The site on this bacterial methylmalonyl-CoA epimerase poses a mixed chemical problem. A largely polar helix, bearing both acidic and basic side chains, lies beside a short loop and strands that offer an aromatic ring and exposed backbone. A binder has to cover this surface while making up for the hydrogen bonds to water that it displaces.

Target sequence: MLRLHHFGITAHSLEETIQWYSKNLGFTYDYTYEVEALKMKAAFMSLGEFRLEIFEVENAEPMPTYRNEVATNIQVRGLNHIALAVEDIETTVHTLKQQGIEFVTDLAEIPNSQGERYTFFKDNNGVLIELFQPNPSNDKGVT

Starting design, a 65-residue minibinder: MTKREKFEAEAHKLFEDAYKNGTDDKELDAKLKALLAKYGYDSQDDYYKALNAGYAHIRAKLAAQ

Predicted starting complex, target first:
Amino acid sequence: MLRLHHFGITAHSLEETIQWYSKNLGFTYDYTYEVEALKMKAAFMSLGEFRLEIFEVENAEPMPTYRNEVATNIQVRGLNHIALAVEDIETTVHTLKQQGIEFVTDLAEIPNSQGERYTFFKDNNGVLIELFQPNPSNDKGVT
Amino acid sequence: MTKREKFEAEAHKLFEDAYKNGTDDKELDAKLKALLAKYGYDSQDDYYKALNAGYAHIRAKLAAQ
Repeated sequence: MLRLHHFGITAHSLEETIQWYSKNLGFTYDYTYEVEALKMKAAFMSLGEFRLEIFEVENAEPMPTYRNEVATNIQVRGLNHIALAVEDIETTVHTLKQQGIEFVTDLAEIPNSQGERYTFFKDNNGVLIELFQPNPSNDKGVT
Repeated sequence: MTKREKFEAEAHKLFEDAYKNGTDDKELDAKLKALLAKYGYDSQDDYYKALNAGYAHIRAKLAAQ
């Protein structure tokens, strides 16, 4: 049986990104590894069953500017963003704002979702992260 | 107290003080690295574990309030 395991991101700094996810989103540091031939350092971090793989490679290109906003990012085919579920999106938004995180969208409701709410912010690398408050009636048996 | 317990107590206090004072992340990071070096915990793995544990300590403390 397949299960969702992790997502990968390329970061400007592995150390700064481990710090950012530890501080702001409560990820647990697992381990680092290196592939010398690629001049690459990497780490795995965990949040529950979800894992995040963070790459740092020498001279990685900066993210294209269209990825700075939700409206422009959705115009390009491919992987779009990651999302984190929350029980109380208003409390979580408040906490993240107090930590200095800027949100790139207002808190909004998904049309026809029966009250599912979302908002977006960016990590320290500009990666779009969605906070999502599901309606429990729509959940598919998450444990 | 063991060496590890002394380190952990100092690291917890370091993170508590940083939270109370609004200490810049880079300054906190430099202080943590200096503390690790003082105890001979010089590996990159030691640093990431201590950093992560320090923020986990603050989260746990806030949740208990």

All structures and binding outcomes here are computed, and none has been tested by experiment. Binder helix 2 initially faces the charged target residues Glu15 and Lys23, while binder helix 3 runs across the target helix and the strand around Tyr29. Each step alters the current lead, at first the starting design, and is compared with it. All changes are in the binder.

The A37K variant probably binds the target about as well as the starting design. Position 37, in binder helix 2, makes no lasting target contact as either alanine or lysine, so the added charge appears to have no partner. The change is not kept.

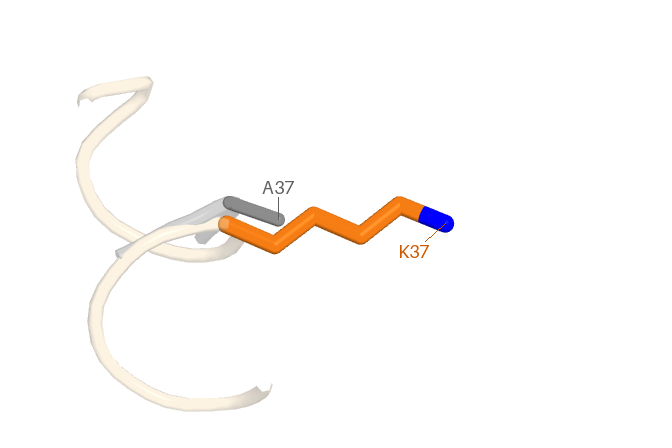
A37K is shown with no target residue near enough to draw; close-ups have the old side chain in gray, the new one in orange and target residues in blue. Throughout, dashed lines are the polar contacts of just the one model drawn; the text follows the consensus of the predictions, so the two can differ.

The I58M variant is predicted to gain affinity and becomes the current lead. Neither side chain at this helix 3 position holds a steady contact with the target. Elsewhere, binder Asp29 acquires a hydrogen bond to target Gln19, so the benefit may be indirect, although the contacts do not show how it arises.

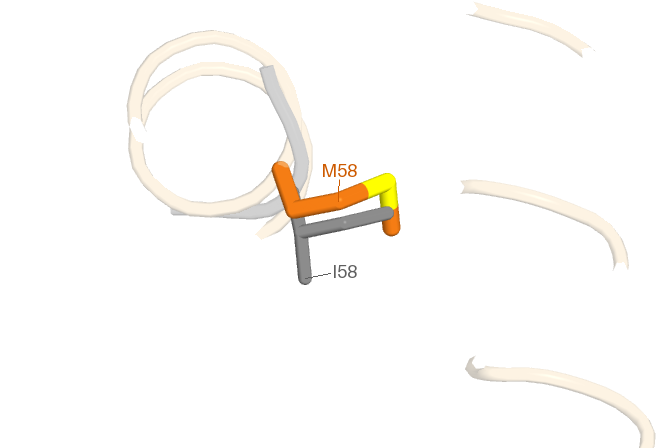
I58M is shown with no target residue near enough to draw.

Set against the current lead, A18N+N21D+K33Q+Y55F shows far inferior predicted binding. Binder positions 18 and 21, in helix 1, stay out of the interface. In helix 2, Gln33 only grazes target Glu15, with which lysine formed a salt bridge. In helix 3, Phe55 still covers target Gln19, Ser22 and Lys23 but lacks the hydroxyl that bonded to Gln19. Either polar loss could contribute.

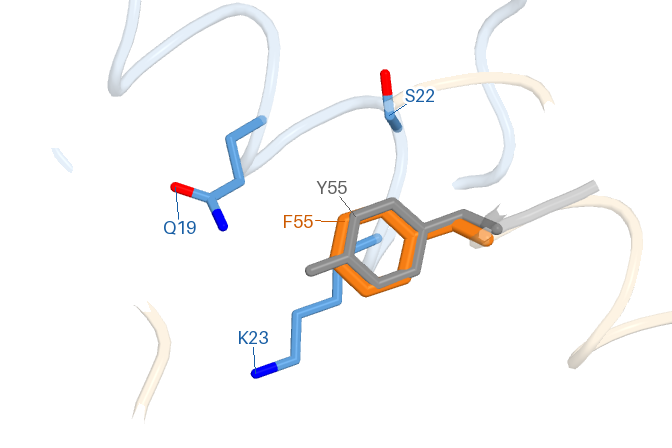
Y55F is shown with target Gln19, Ser22 and Lys23.

With D45G, the modelled interaction is disfavoured. Binder Asp45, early in helix 3, hydrogen-bonds to target Tyr29, which glycine scarcely reaches. Loss of that bond is a likely cause, and the flexibility of glycine may also loosen the helix.

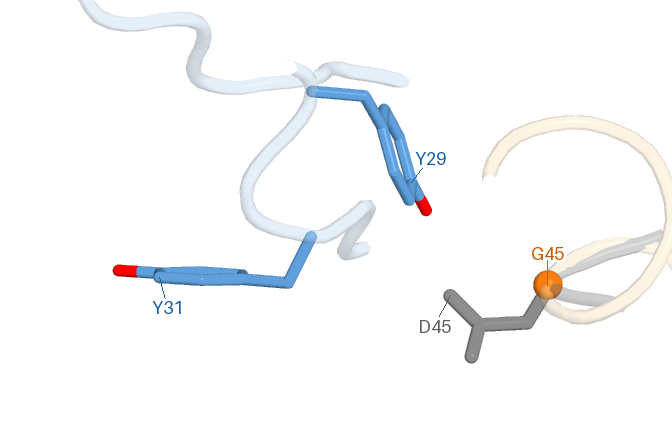
D45G is shown with target Tyr29 and Tyr31.

The predicted affinity of Y47F+Y48F+L51F+N52R sinks far below that of the current lead, and the variant cannot be placed reliably on the target. In the lead's helix 3, Tyr47 hydrogen-bonds to target Glu15, Tyr48 lies against target Glu15, Ile18, Tyr29 and Thr32, and Leu51 rests on target Gln19. Binder Asn52 bonds to target Ser22 and the backbone of Phe27 and Tyr29, an arrangement that the much longer arginine may be unable to reproduce. No single change can be blamed.

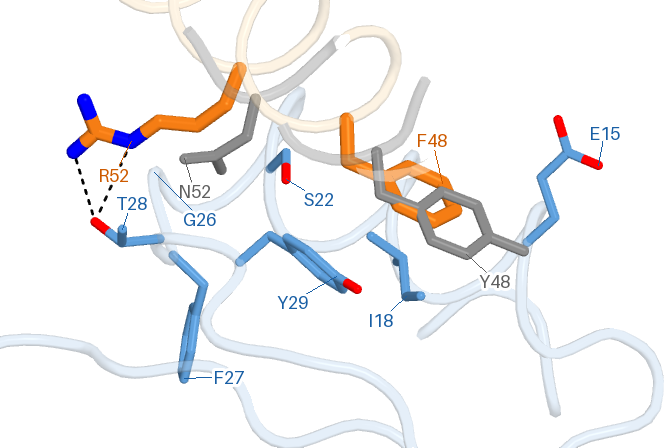
N52R and Y48F are shown with target residues including Glu15, Ile18, Ser22 and Tyr29.

Y55E is expected to leave the binder much less able to bind. Glutamate still touches target Ser22 and Lys23 but gives up the tyrosine's packing and hydrogen bond at Gln19. Binder Asp25 and Asp29 also lose hold of that glutamine. A negative charge near target Lys23 seems a poor substitute for the hydroxyl-bearing ring.

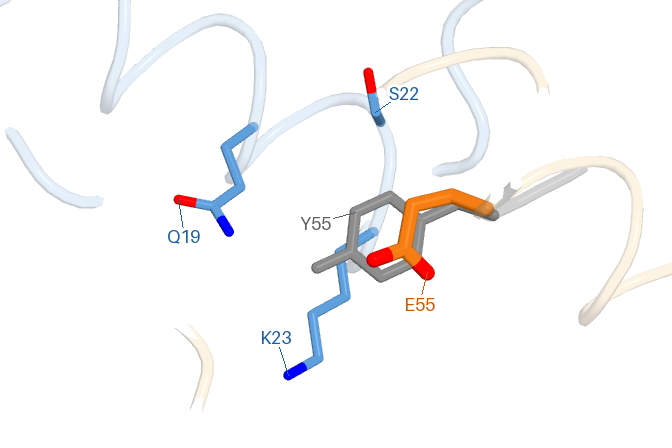
Y55E is shown with target Gln19, Ser22 and Lys23.

The Y55S variant probably binds far worse, and no dependable binding position emerges. Serine retains a hydroxyl but is presumably too short to deliver it to target Gln19 or to cover Ser22 and Lys23. This suggests that the reach and surface of binder Tyr55 matter.

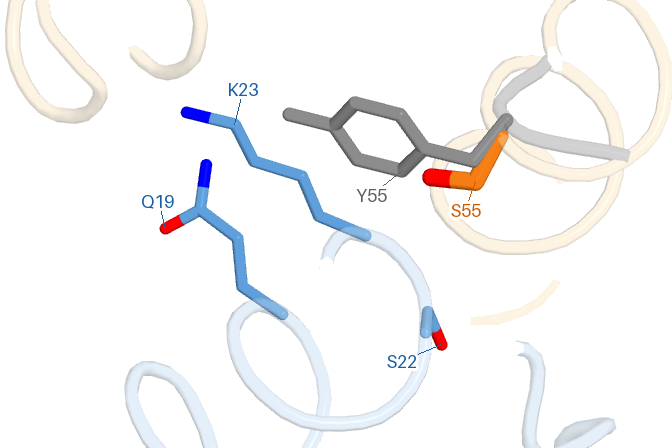
Y55S is shown with target Gln19, Ser22 and Lys23.

The R59G variant is predicted to lose affinity. Binder Arg59, late in helix 3, hydrogen-bonds to the backbone of target Ser22 and leans on Gly26 in the adjoining loop. Glycine does neither, and binder Asp25 and Asp29 again lose their contacts with target Gln19. The long arginine may steady this end of the interface.

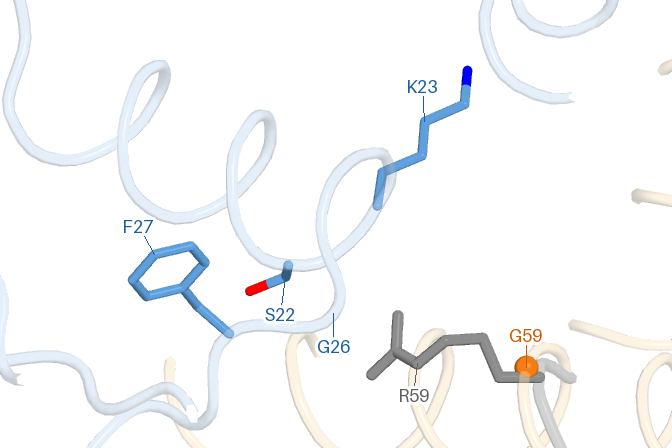
R59G is shown with target Ser22, Lys23, Gly26 and Phe27.

Compared with the current lead, the computed binding of N52F+R59N is far inferior. Binder Phe52 keeps contact with target Thr28 and Tyr29, but its ring cannot make the asparagine's hydrogen bonds. Binder Asn59 only brushes target Ser22, Lys23 and Gly26. Leaving target backbone groups without partners plausibly costs affinity, though the share of each change is unresolved.

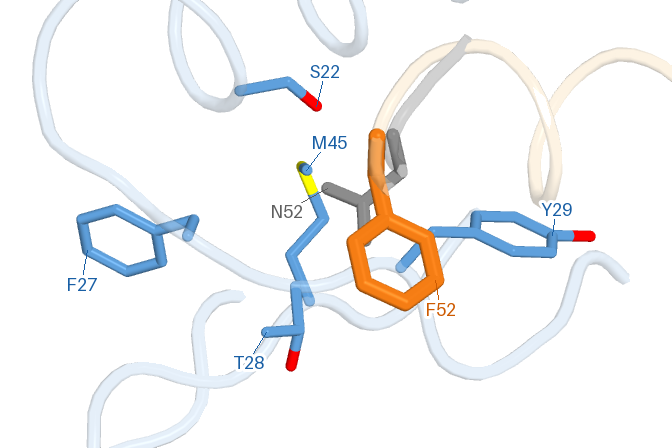
N52F is shown with target residues including Ser22, Phe27, Thr28 and Tyr29.

Under D25H+K33N, the predicted interaction is strongly disfavoured, and the binder's placement becomes uncertain. In the lead's helix 2, Asp25 pairs with target Lys23 and touches Gln19, while Lys33 pairs with target Glu15. The changes remove both complementary charges, which may be what holds this helix in register.

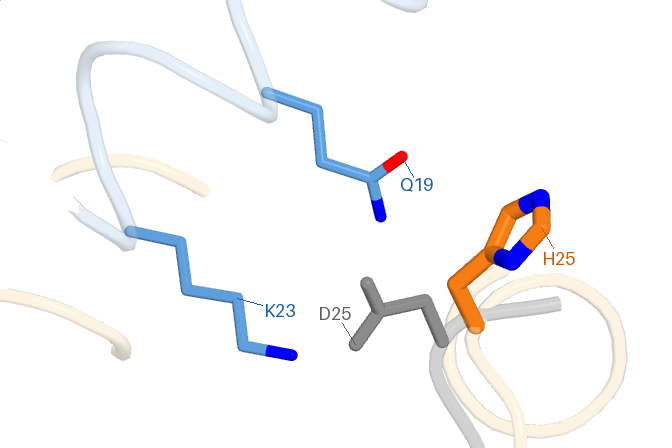
D25H is shown with target Gln19 and Lys23.

The affinity of K33R+Y55M is expected to fall far below that of the current lead, with no trustworthy model of the complex. Binder Arg33 could in principle still pair with target Glu15, whereas Met55 offers neither ring nor hydroxyl to target Gln19. Given the single changes at position 55, methionine is the likelier cause, but arginine is not cleared.

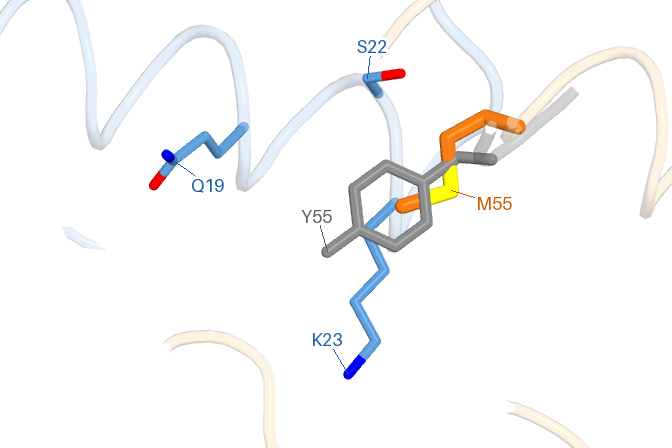
Y55M is shown with target Gln19, Ser22 and Lys23.

Y48A+L51M+N52I+Y55L is predicted to leave the binder far less able to bind, again without a reliable placement. On binder helix 3, Ala48 removes the ring beside target Ile18 and Tyr29, Met51 alters the surface facing Gln19, and Ile52 and Leu55 lack hydrogen-bonding side chains. A more aliphatic face appears ill suited to this partly polar site.

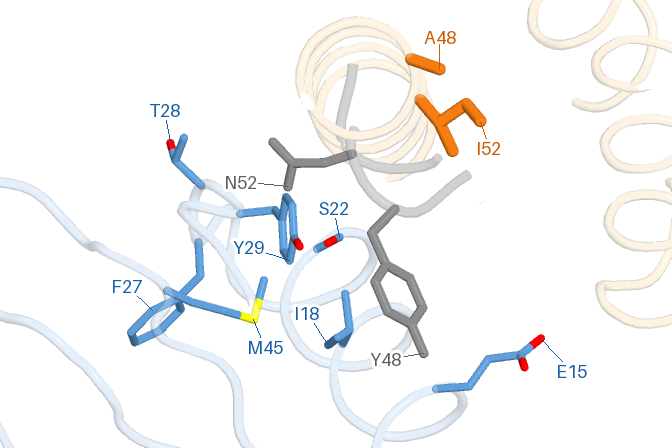
N52I and Y48A are shown with target residues including Ile18, Ser22 and Tyr29, with the variant superimposed on the earlier design's pose.

The K33N+Y48R variant probably binds far worse. Binder Asn33 loses the salt bridge to target Glu15, and Arg48 forms one instead, also touching target Tyr29 and hydrogen-bonding to Thr32. However, the contact with target Ile18 disappears, as do the hydrogen bonds from binder Tyr47 to Glu15 and from binder Asp29 to Gln19. The new polar contacts seem not to repay these losses, even though binder Asp29 no longer crowds Glu15.

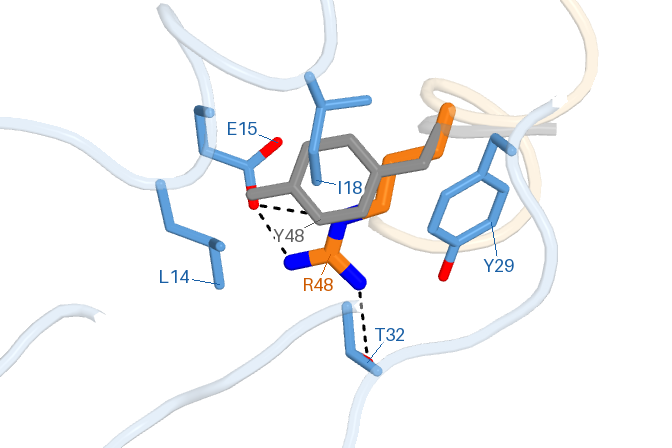
Y48R is shown with target Leu14, Glu15, Ile18, Tyr29 and Thr32.

The D29S+L51E variant is predicted to gain affinity and becomes the current lead. In binder helix 2, Ser29 keeps the hydrogen bond to target Gln19 without placing a negative charge beside Glu15. Binder Glu51 lies against Gln19 as leucine did, and the backbone-mediated hydrogen bond between binder Asp25 and Gln19 is new. Relief of charge repulsion is a plausible reason, but neither change is tested alone.

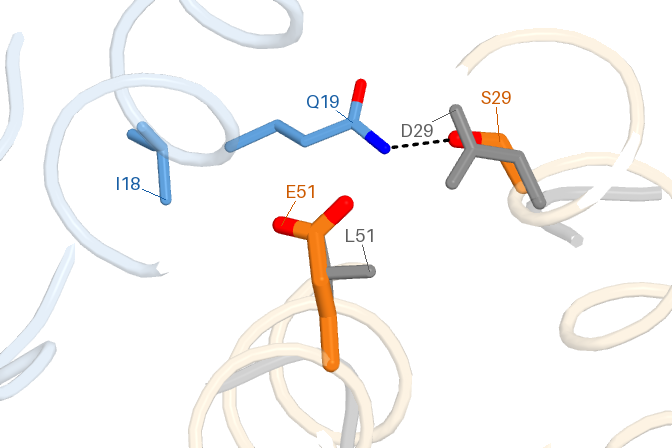
D29S and L51E are shown with target Ile18 and Gln19.

Set against that lead, H12F+D46E+Y47L+E51F shows superior predicted binding and replaces it. Binder positions 12 and 46 have no steady target contact before or after. Binder Leu47 still touches target Glu15 but without a hydrogen bond, while Phe51 covers target Gln19 and adds a backbone-mediated bond with Ser22.

The surrounding contacts also rearrange. Binder Lys26 forms a salt bridge with target Glu16, binder Ser29 switches from Gln19 to Glu15, and binder Asn52 gives up its bonds to target Ser22 and the Phe27 backbone. The gain may come from this adjusted fit and cannot be credited to one change. Phe51 also belonged to the much weaker Y47F+Y48F+L51F+N52R prediction, so its value should be read in context.

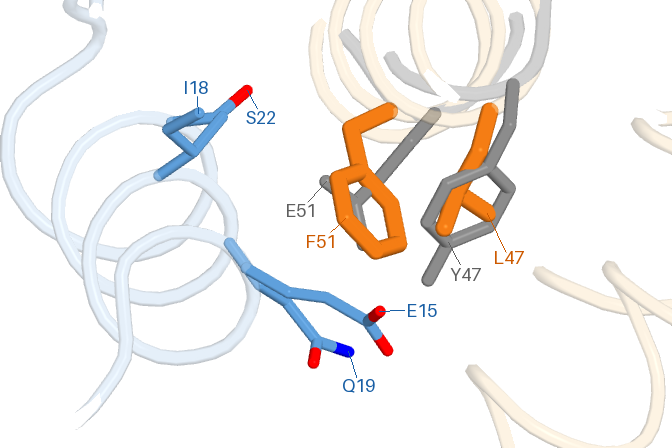
E51F and Y47L are shown with target Glu15, Ile18, Gln19 and Ser22.

With K26R+R59V, the modelled interaction is disfavoured. Arg26, in binder helix 2, preserves the salt bridge to target Glu16, but Val59 loses the bond to the target Ser22 backbone and makes no lasting contact. Together with R59G, this points to position 59 as the more likely source.

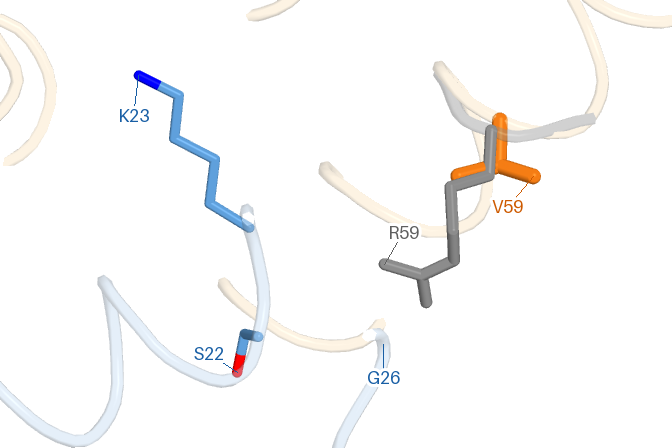
R59V is shown with target Ser22, Lys23 and Gly26.

The predicted affinity of S29E+Q44D drops below that of the current lead. Binder Glu29 trades the serine's hydrogen bond for a like-charge approach to target Glu15. In binder helix 3, Gln44 had only slight contact with target Lys41, and Asp44 brings another carboxylate near Glu15. Repulsion from either or both is the probable explanation.

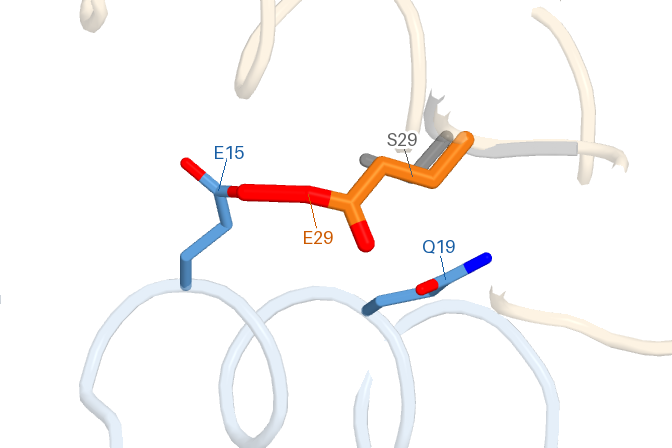
S29E is shown with target Glu15 and Gln19.

The best design overall carries H12F+D29S+D46E+Y47L+L51F+I58M. It is predicted to bind far better than the starting design, and its interface is modelled with confidence.

Final sequence: MTKREKFEAEAFKLFEDAYKNGTDDKELSAKLKALLAKYGYDSQDELYKAFNAGYAHMRAKLAAQ

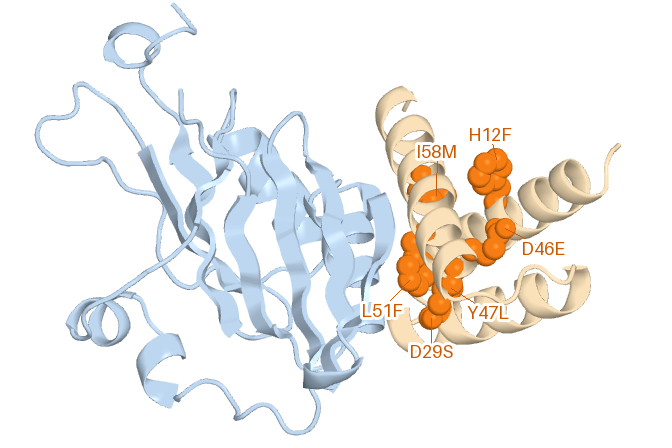
The whole final complex is shown with the target in pale blue, the binder in pale orange and side chains that differ from the start as orange spheres.

For this target, the predictions favour a binder helix 3 that combines aromatic surface with well-placed polar groups. The clearest support, from single changes, is for Tyr55 over target Gln19, Ser22 and Lys23, for Arg59 reaching the target Ser22 backbone, and for Asp45 bonding to target Tyr29. Combined changes also favour binder Tyr48 beside target Ile18 and Tyr29, and a small amide at position 52 against the strand backbone. Positions 47 and 51 appear more adaptable, with leucine and phenylalanine in the best design, and Met58 seems to help indirectly.

On helix 2, the predictions favour matching the target's charges: Asp25 opposite Lys23, Lys26 opposite Glu16 and Lys33 opposite Glu15, with a small, neutral hydrogen-bonding residue at position 29. They argue against crowding target Glu15 with acidic groups, shortening the side chains at binder positions 45, 55 and 59, or exchanging the hydrogen-bonding groups at positions 52 and 55 for purely hydrophobic ones.